User: How does a nanobody grip a mostly helical surface where greasy side chains lie among acidic and other polar ones? The target is a PadR N-terminal domain-containing transcription regulator from Candidatus Campbellbacteria.

Target sequence: MPIKNFLVLSILYSGQSKEVSEIYQILLLEYEIEISLSGLYVVINKMKKDKLIYSRYADGKKYVLTITQTGKEEFNETKKILEKVFSKIY

Starting nanobody: QVQLVESGGGLVQPGGRLRLSCAASGFSIGTAIMQWYRQSPGTERELVAAIGSNGTRTDYGDSVKGRFTISRDNAKTTVYLEMNSLKPEDTATYYCSAIYSYDDYWGRGTQVTVSS

Expert: It has to cover the greasy groups while leaving buried polar atoms with partners. Every structure here is a model, and each effect on binding comes from calculation rather than experiment. Numbering is sequential along each chain, not by an antibody scheme. Changes are always in the nanobody, and each variant is built on and compared with the working design, the best so far.

User: What happens with A50K in CDR2 and D103W in CDR3?

Expert: The predicted effect is negative, so the starting design stays. A50 only grazes target Q25 and L29, and D103 skims target Q16, K18 and E22. Larger side chains might crowd these spots, but the variant cannot be placed reliably, leaving the cause open.

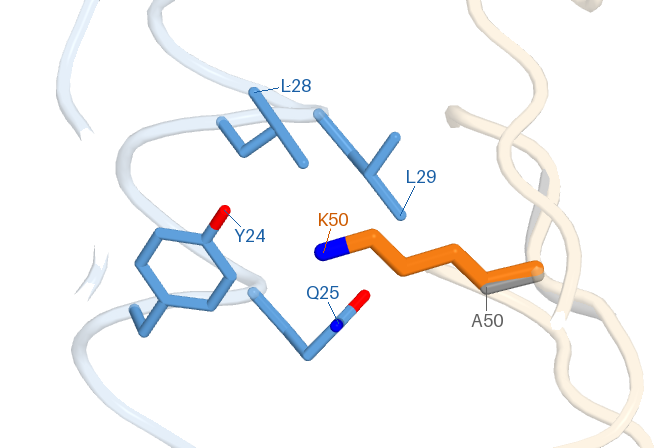
A50K laid onto the earlier pose near target Q25, L28 and L29, with the old side chain gray, the new one orange and target residues blue. Throughout, dashed lines are the polar contacts of just the one model drawn; some don't hold up in repeat predictions, and the text doesn't count them.

User: And T56A alone, in CDR2?

Expert: The predicted effect is neutral, and T56 stays. Threonine hydrogen-bonds to target E32, whereas alanine hardly reaches it. That bond appears to be worth little, perhaps because water can replace it.

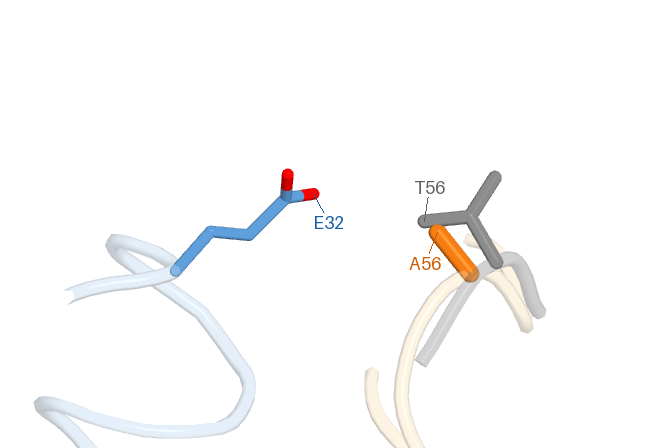
T56A beside target E32.

User: What about G52P in CDR2 with Y102R in CDR3?

Expert: This pair has a negative predicted effect and is dropped. G52 lies lightly against target L29 and E30. Y102 nestles against target S10, I11 and I26, hydrogen-bonding to Y31 and, through its backbone, to K18. Losing the ring or constraining CDR2 with proline could each hurt, but no dependable pose emerges to distinguish them.

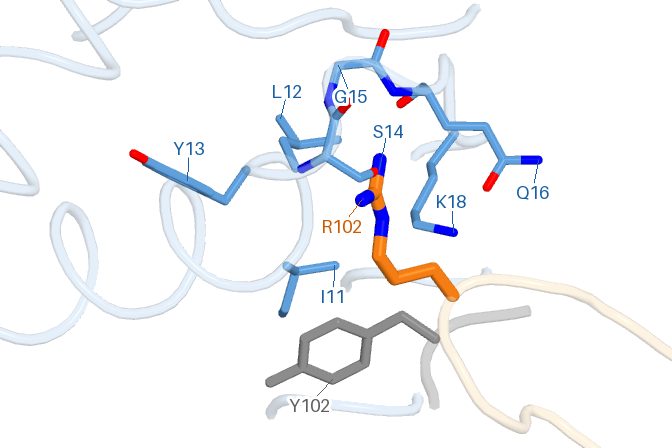
Y102R laid onto the earlier pose near target I11, S14, Q16 and K18.

User: Suppose S53R in CDR2 comes with D103L.

Expert: The predicted effect is positive, and both enter the working design. S53 hydrogen-bonds to target E30 through side chain and backbone; arginine forms a salt bridge instead. L103 just brushes target Q16, but removes a negative charge near target E22. Binder Y102 also gains a hydrogen bond to target S10, while binder R57 leaves target L29. Either change could account for the gain.

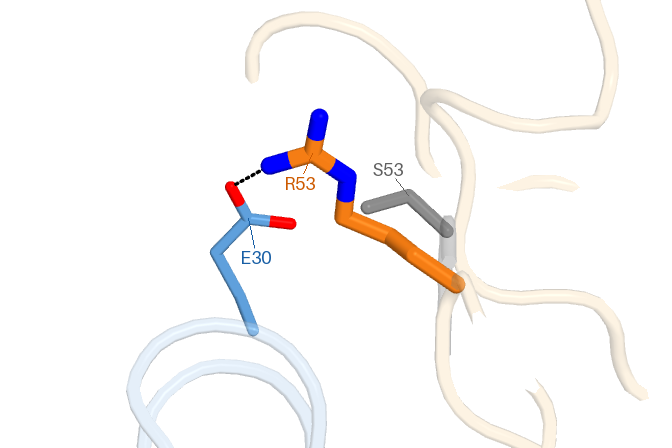
S53R beside target E30.

User: How do G52F, D59G and L103A fare?

Expert: Their predicted effect is strongly negative, and none is kept. Glycine cannot reproduce the hydrogen bond from D59, in CDR2, to target Q25, or its contact with target L28. Phenylalanine may not fit beside target L29, while L103 has little contact to lose. Without a trustworthy pose, these remain guesses.

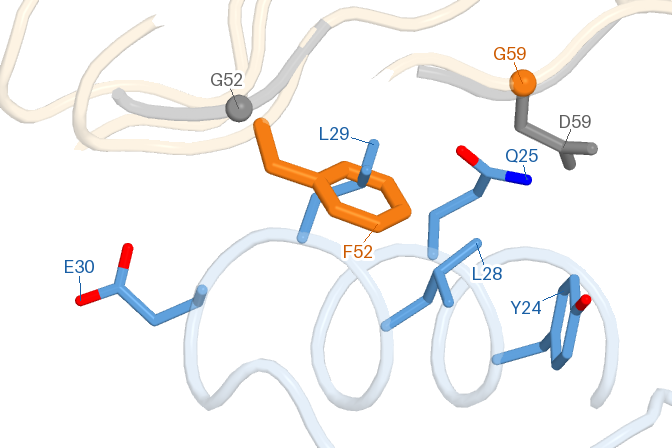
D59G and G52F laid onto the earlier pose near target Q25, L28, L29 and E30.

User: What of T56G, Y102E and L103Y?

Expert: A large negative effect is predicted, with no reliable placement, so the working design stands. T56's bond to target E32 already looks dispensable, and L103 scarcely meets target Q16. Y102E is a plausible suspect, since it replaces a ring lying against target I11, I26 and Y31 with an acid, but it is not isolated.

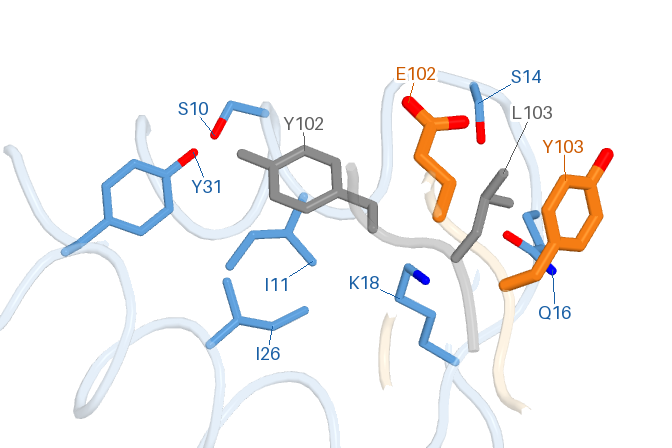
Y102E and L103Y with target S10, I11, Q16, K18, I26 and Y31.

User: What if I33L in CDR1 joins Y102H and D104S in CDR3?

Expert: The predicted effect is positive, and all three carry forward. L33 keeps isoleucine's contact with target I26 and L29, trading E30 for Q25. H102 gives up target I26 but still rests against I11 and Y31, and hydrogen-bonds to Y31, E30, K18 and the S10 backbone.

D104 starts out close to target E22, like charge facing like. Serine instead hydrogen-bonds to target E22 and K18, and through its backbone to Q16. Binder framework residues Y37, E44 and L47 also engage target S21, K61 and Q25, respectively. Relieving repulsion is an attractive explanation, though credit belongs to the set.

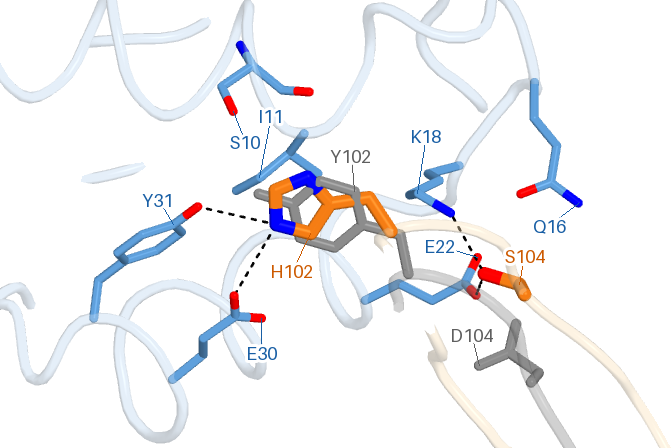
Y102H and D104S among target S10, I11, Q16, K18, E22, E30 and Y31.

User: How about A50P, G52S and D59S, all in CDR2?

Expert: Here the predicted effect is negative, and they are discarded. P50 adds target L29 to alanine's contact with Q25, and S52, like glycine, only grazes L29. S59 loses aspartate's hydrogen bond to target Q25 and its contact with L28, probably being too short. Binder L33 also slips off Q25.

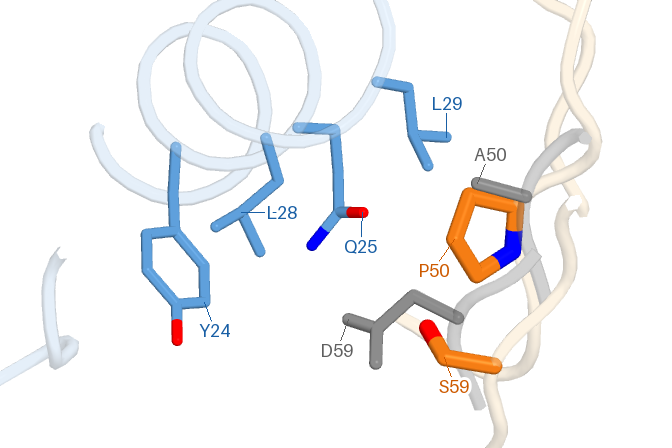
A50P and D59S near target Q25, L28 and L29.

User: And R57K in CDR2, with D59W and L103M?

Expert: The prediction is for a negative effect, so nothing carries over. K57 touches target L29 and E32 but lacks the salt bridge arginine makes here with E32. W59 leans against target Y24 and L28 without bonding to Q25, which binder L33 again leaves. M103 meets target Q16 as leucine does. The new bulk apparently fails to repay what is lost.

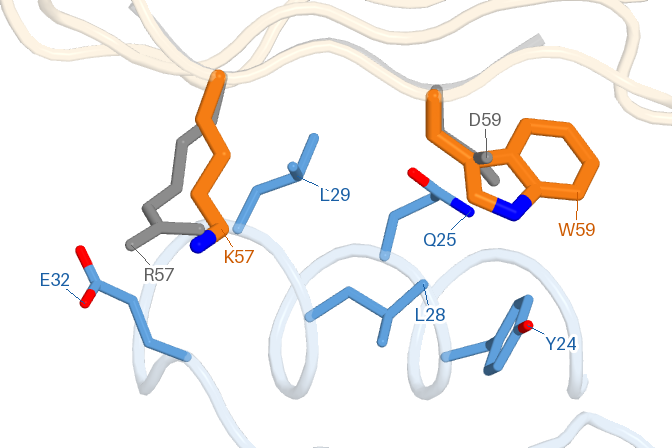
R57K and D59W with target Y24, Q25, L28, L29 and E32.

User: What does D59N do by itself?

Expert: Its predicted effect is positive, and it joins the working design. Asparagine preserves the hydrogen bond to target Q25, although contact with L28 fades. With no new bond to explain the gain, charge is the likely reason: a neutral amide is cheaper to shield from water and is not repelled by the target's glutamates.

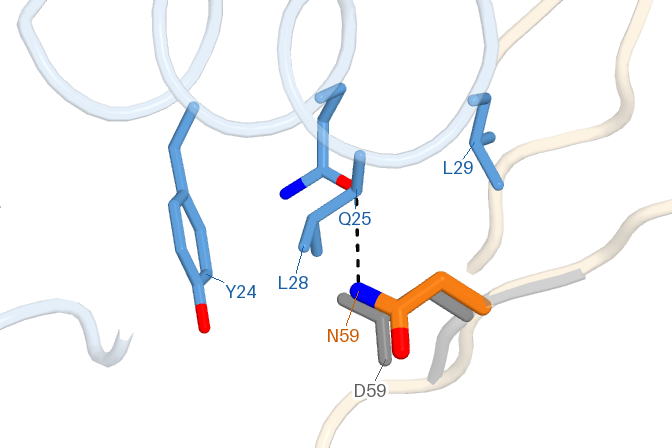
D59N beside target Q25, L28 and L29.

User: Take T58L in CDR2, with S97A and L103N in CDR3.

Expert: The predicted effect is sharply negative, and the set is dropped. Either residue at 58 hardly touches target L29, and neither at 97 makes lasting target contact. N103 exchanges leucine's contact with target Q16 for a hydrogen bond to S14. Meanwhile, binder H102 and S104 lose their bonds to target E30 and K18, respectively. CDR3 may be shifting, but the contacts don't fully explain so large a loss.

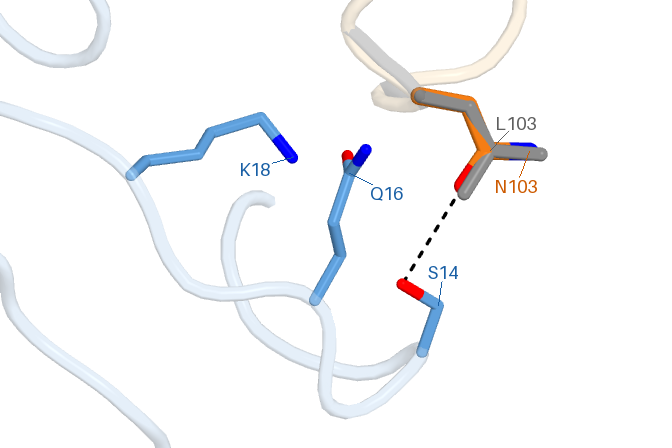
L103N near target S14, Q16 and K18.

User: What comes of G52A, R53S and R57L?

Expert: Together they have a positive predicted effect and are adopted. A52 presses against target L29, which glycine only skims. L57 also covers L29 while keeping arginine's contact with target E32. R53 hardly reaches target E30 by this stage, and serine restores the side-chain and backbone hydrogen bonds there.

Binder L33 gains contact with E30, although H102 loses its bond to it and L103 eases away from target Q16. Enclosing L29 in nonpolar groups plausibly helps, but the three changes are not separated.

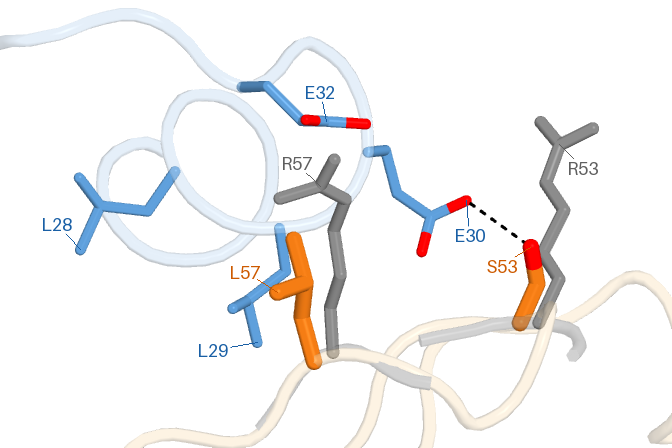
R57L and R53S with target L28, L29, E30 and E32.

User: And I51V in CDR2, with I99V and S104I in CDR3?

Expert: The effect is predicted to be negative, so none stays. Position 51 remains marginal to target L29, and V99 touches target I26 as isoleucine does. I104 keeps the backbone bond to target Q16 but covers K18 and E22 without hydrogen-bonding to them, probably a poor trade for charged groups. Binder R45 gains a salt bridge to E22, while binder Q35 and Y37 lose hold of target Q25 and S21, respectively.

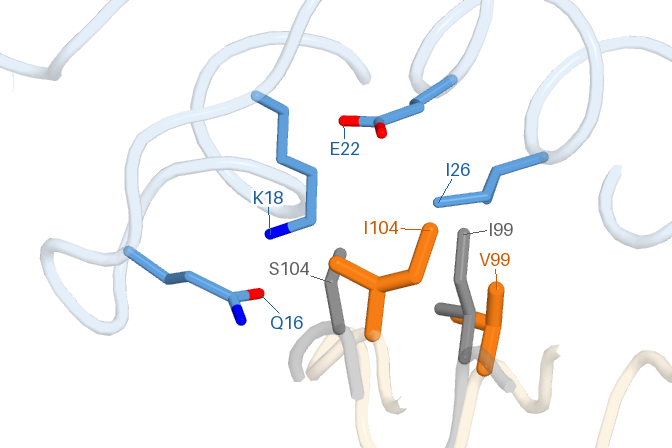
S104I and I99V with target Q16, K18, E22 and I26.

User: What about L57R, N59D and S104T?

Expert: These give a strongly negative predicted effect and are not kept. R57 forms a salt bridge with target E32 but uncovers L29. D59 still bonds to target Q25, yet shifts from L29 to L28 and restores a charge already disfavored. T104 retains serine's hydrogen bonds and rests against target E22, while binder W106 loses that contact. Binder Q35 and Y37 also loosen from target Q25 and S21. Exposing L29 may contribute, and the salt bridge does not rescue the set.

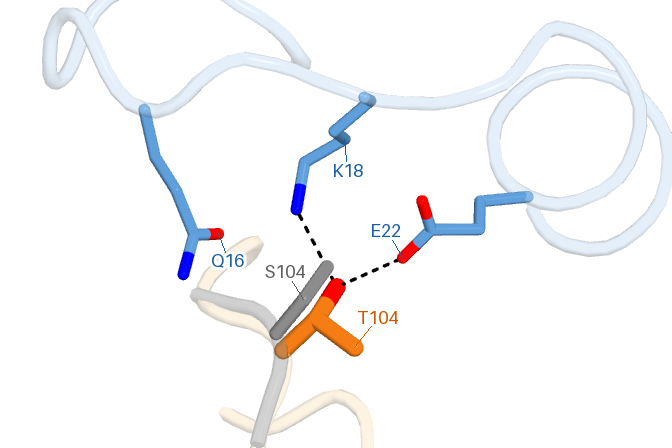
S104T beside target Q16, K18 and E22.

User: How does L33I do with N59D and L103Y?

Expert: The predicted effect is negative and large, leaving the working design unchanged. I33 holds target I26 and L29 but loses leucine's reach to Q25 and E30. D59 keeps its Q25 bond but again leaves L29, and Y103 settles against target S14, which leucine only brushes. Binder A52 loses L29 and binder S53 its bonds to E30, although H102 gains contact with I26 and E30. This suggests that CDR2 sits less snugly.

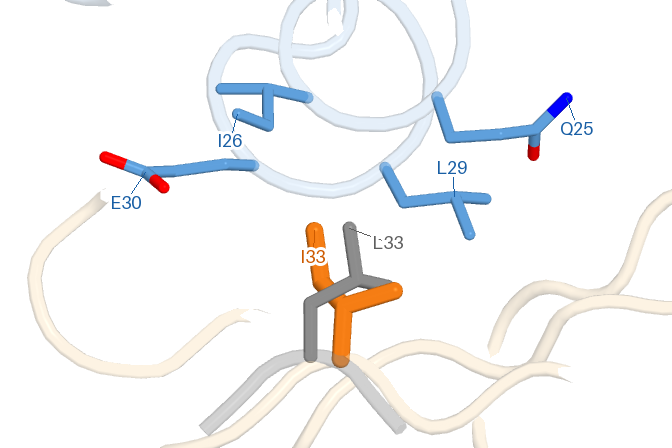
L33I with target Q25, I26, L29 and E30.

User: What follows from S53L, L103P and S104D?

Expert: A heavily negative effect is predicted, and all three are discarded. Leucine lacks the hydroxyl that S53 offers target E30, and aspartate at 104 would return an acid to the vicinity of target E22. L103 makes little contact, but proline could distort CDR3. The pose is too uncertain to confirm any of this.

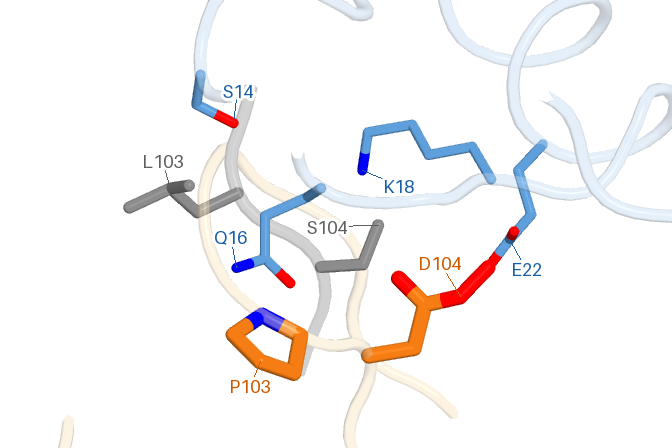
S104D and L103P near target S14, Q16, K18 and E22.

User: And G55T in CDR2?

Expert: The predicted effect is neutral, so G55 remains. Neither residue has sustained contact with the target, which fits the lack of change.

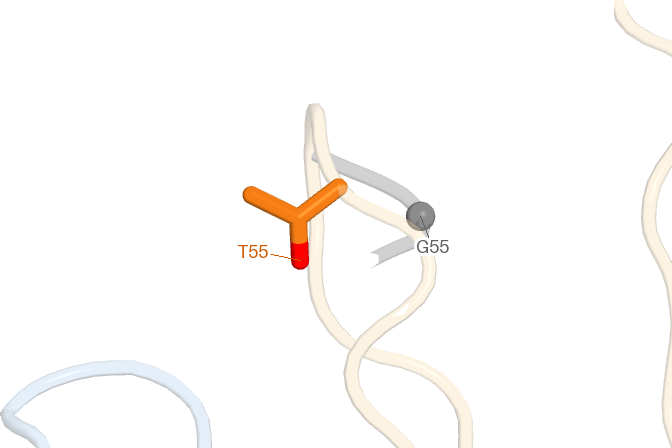
G55T, with no target residue close enough to draw.

User: Which design comes out best, and what does this target want?

Expert: The best carries I33L, G52A, R57L, D59N, Y102H, D103L and D104S, with serine restored at 53. Its interface is confidently modelled, and its predicted binding is far better than at the start.

Final nanobody: QVQLVESGGGLVQPGGRLRLSCAASGFSIGTALMQWYRQSPGTERELVAAIASNGTLTNYGDSVKGRFTISRDNAKTTVYLEMNSLKPEDTATYYCSAIYSHLSYWGRGTQVTVSS

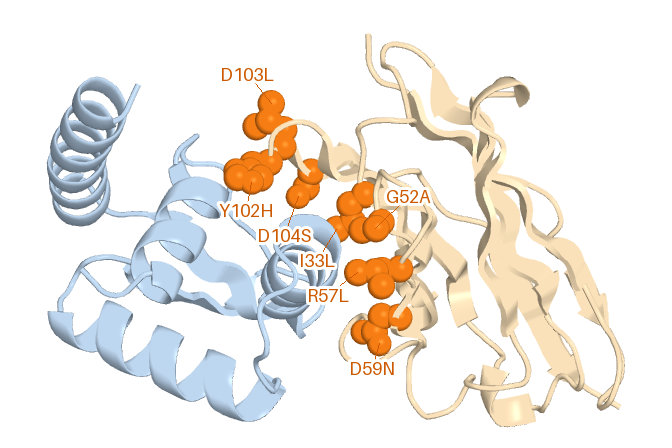
The final complex, with the target pale blue, the binder pale orange and side chains differing from the start as orange spheres.

The predictions favor nonpolar cover for target I26 and L29, supplied by binder L33, A52, L57 and I99. They favor a ring capable of hydrogen bonding at binder 102, where histidine meets target S10, I11 and Y31. Compact, neutral polar side chains suit the surrounding sites: binder S53 for target E30, N59 for Q25, and S104 for K18 and E22. Binder Q35, Y37, L47 and W106 extend the interface over target S21, E22 and Q25, and binder R45 pairs with target E19, though near the like-charged K62.

The predictions discourage acids at binder 59 and 104, losing the bond to target Q25, and uncovering target L29 for a salt bridge. Variants with bulk at 50 or 52, or no ring at 102, also fare poorly. Of these preferences, only asparagine over aspartate at 59 rests on an isolated change; the rest are inferred from combinations.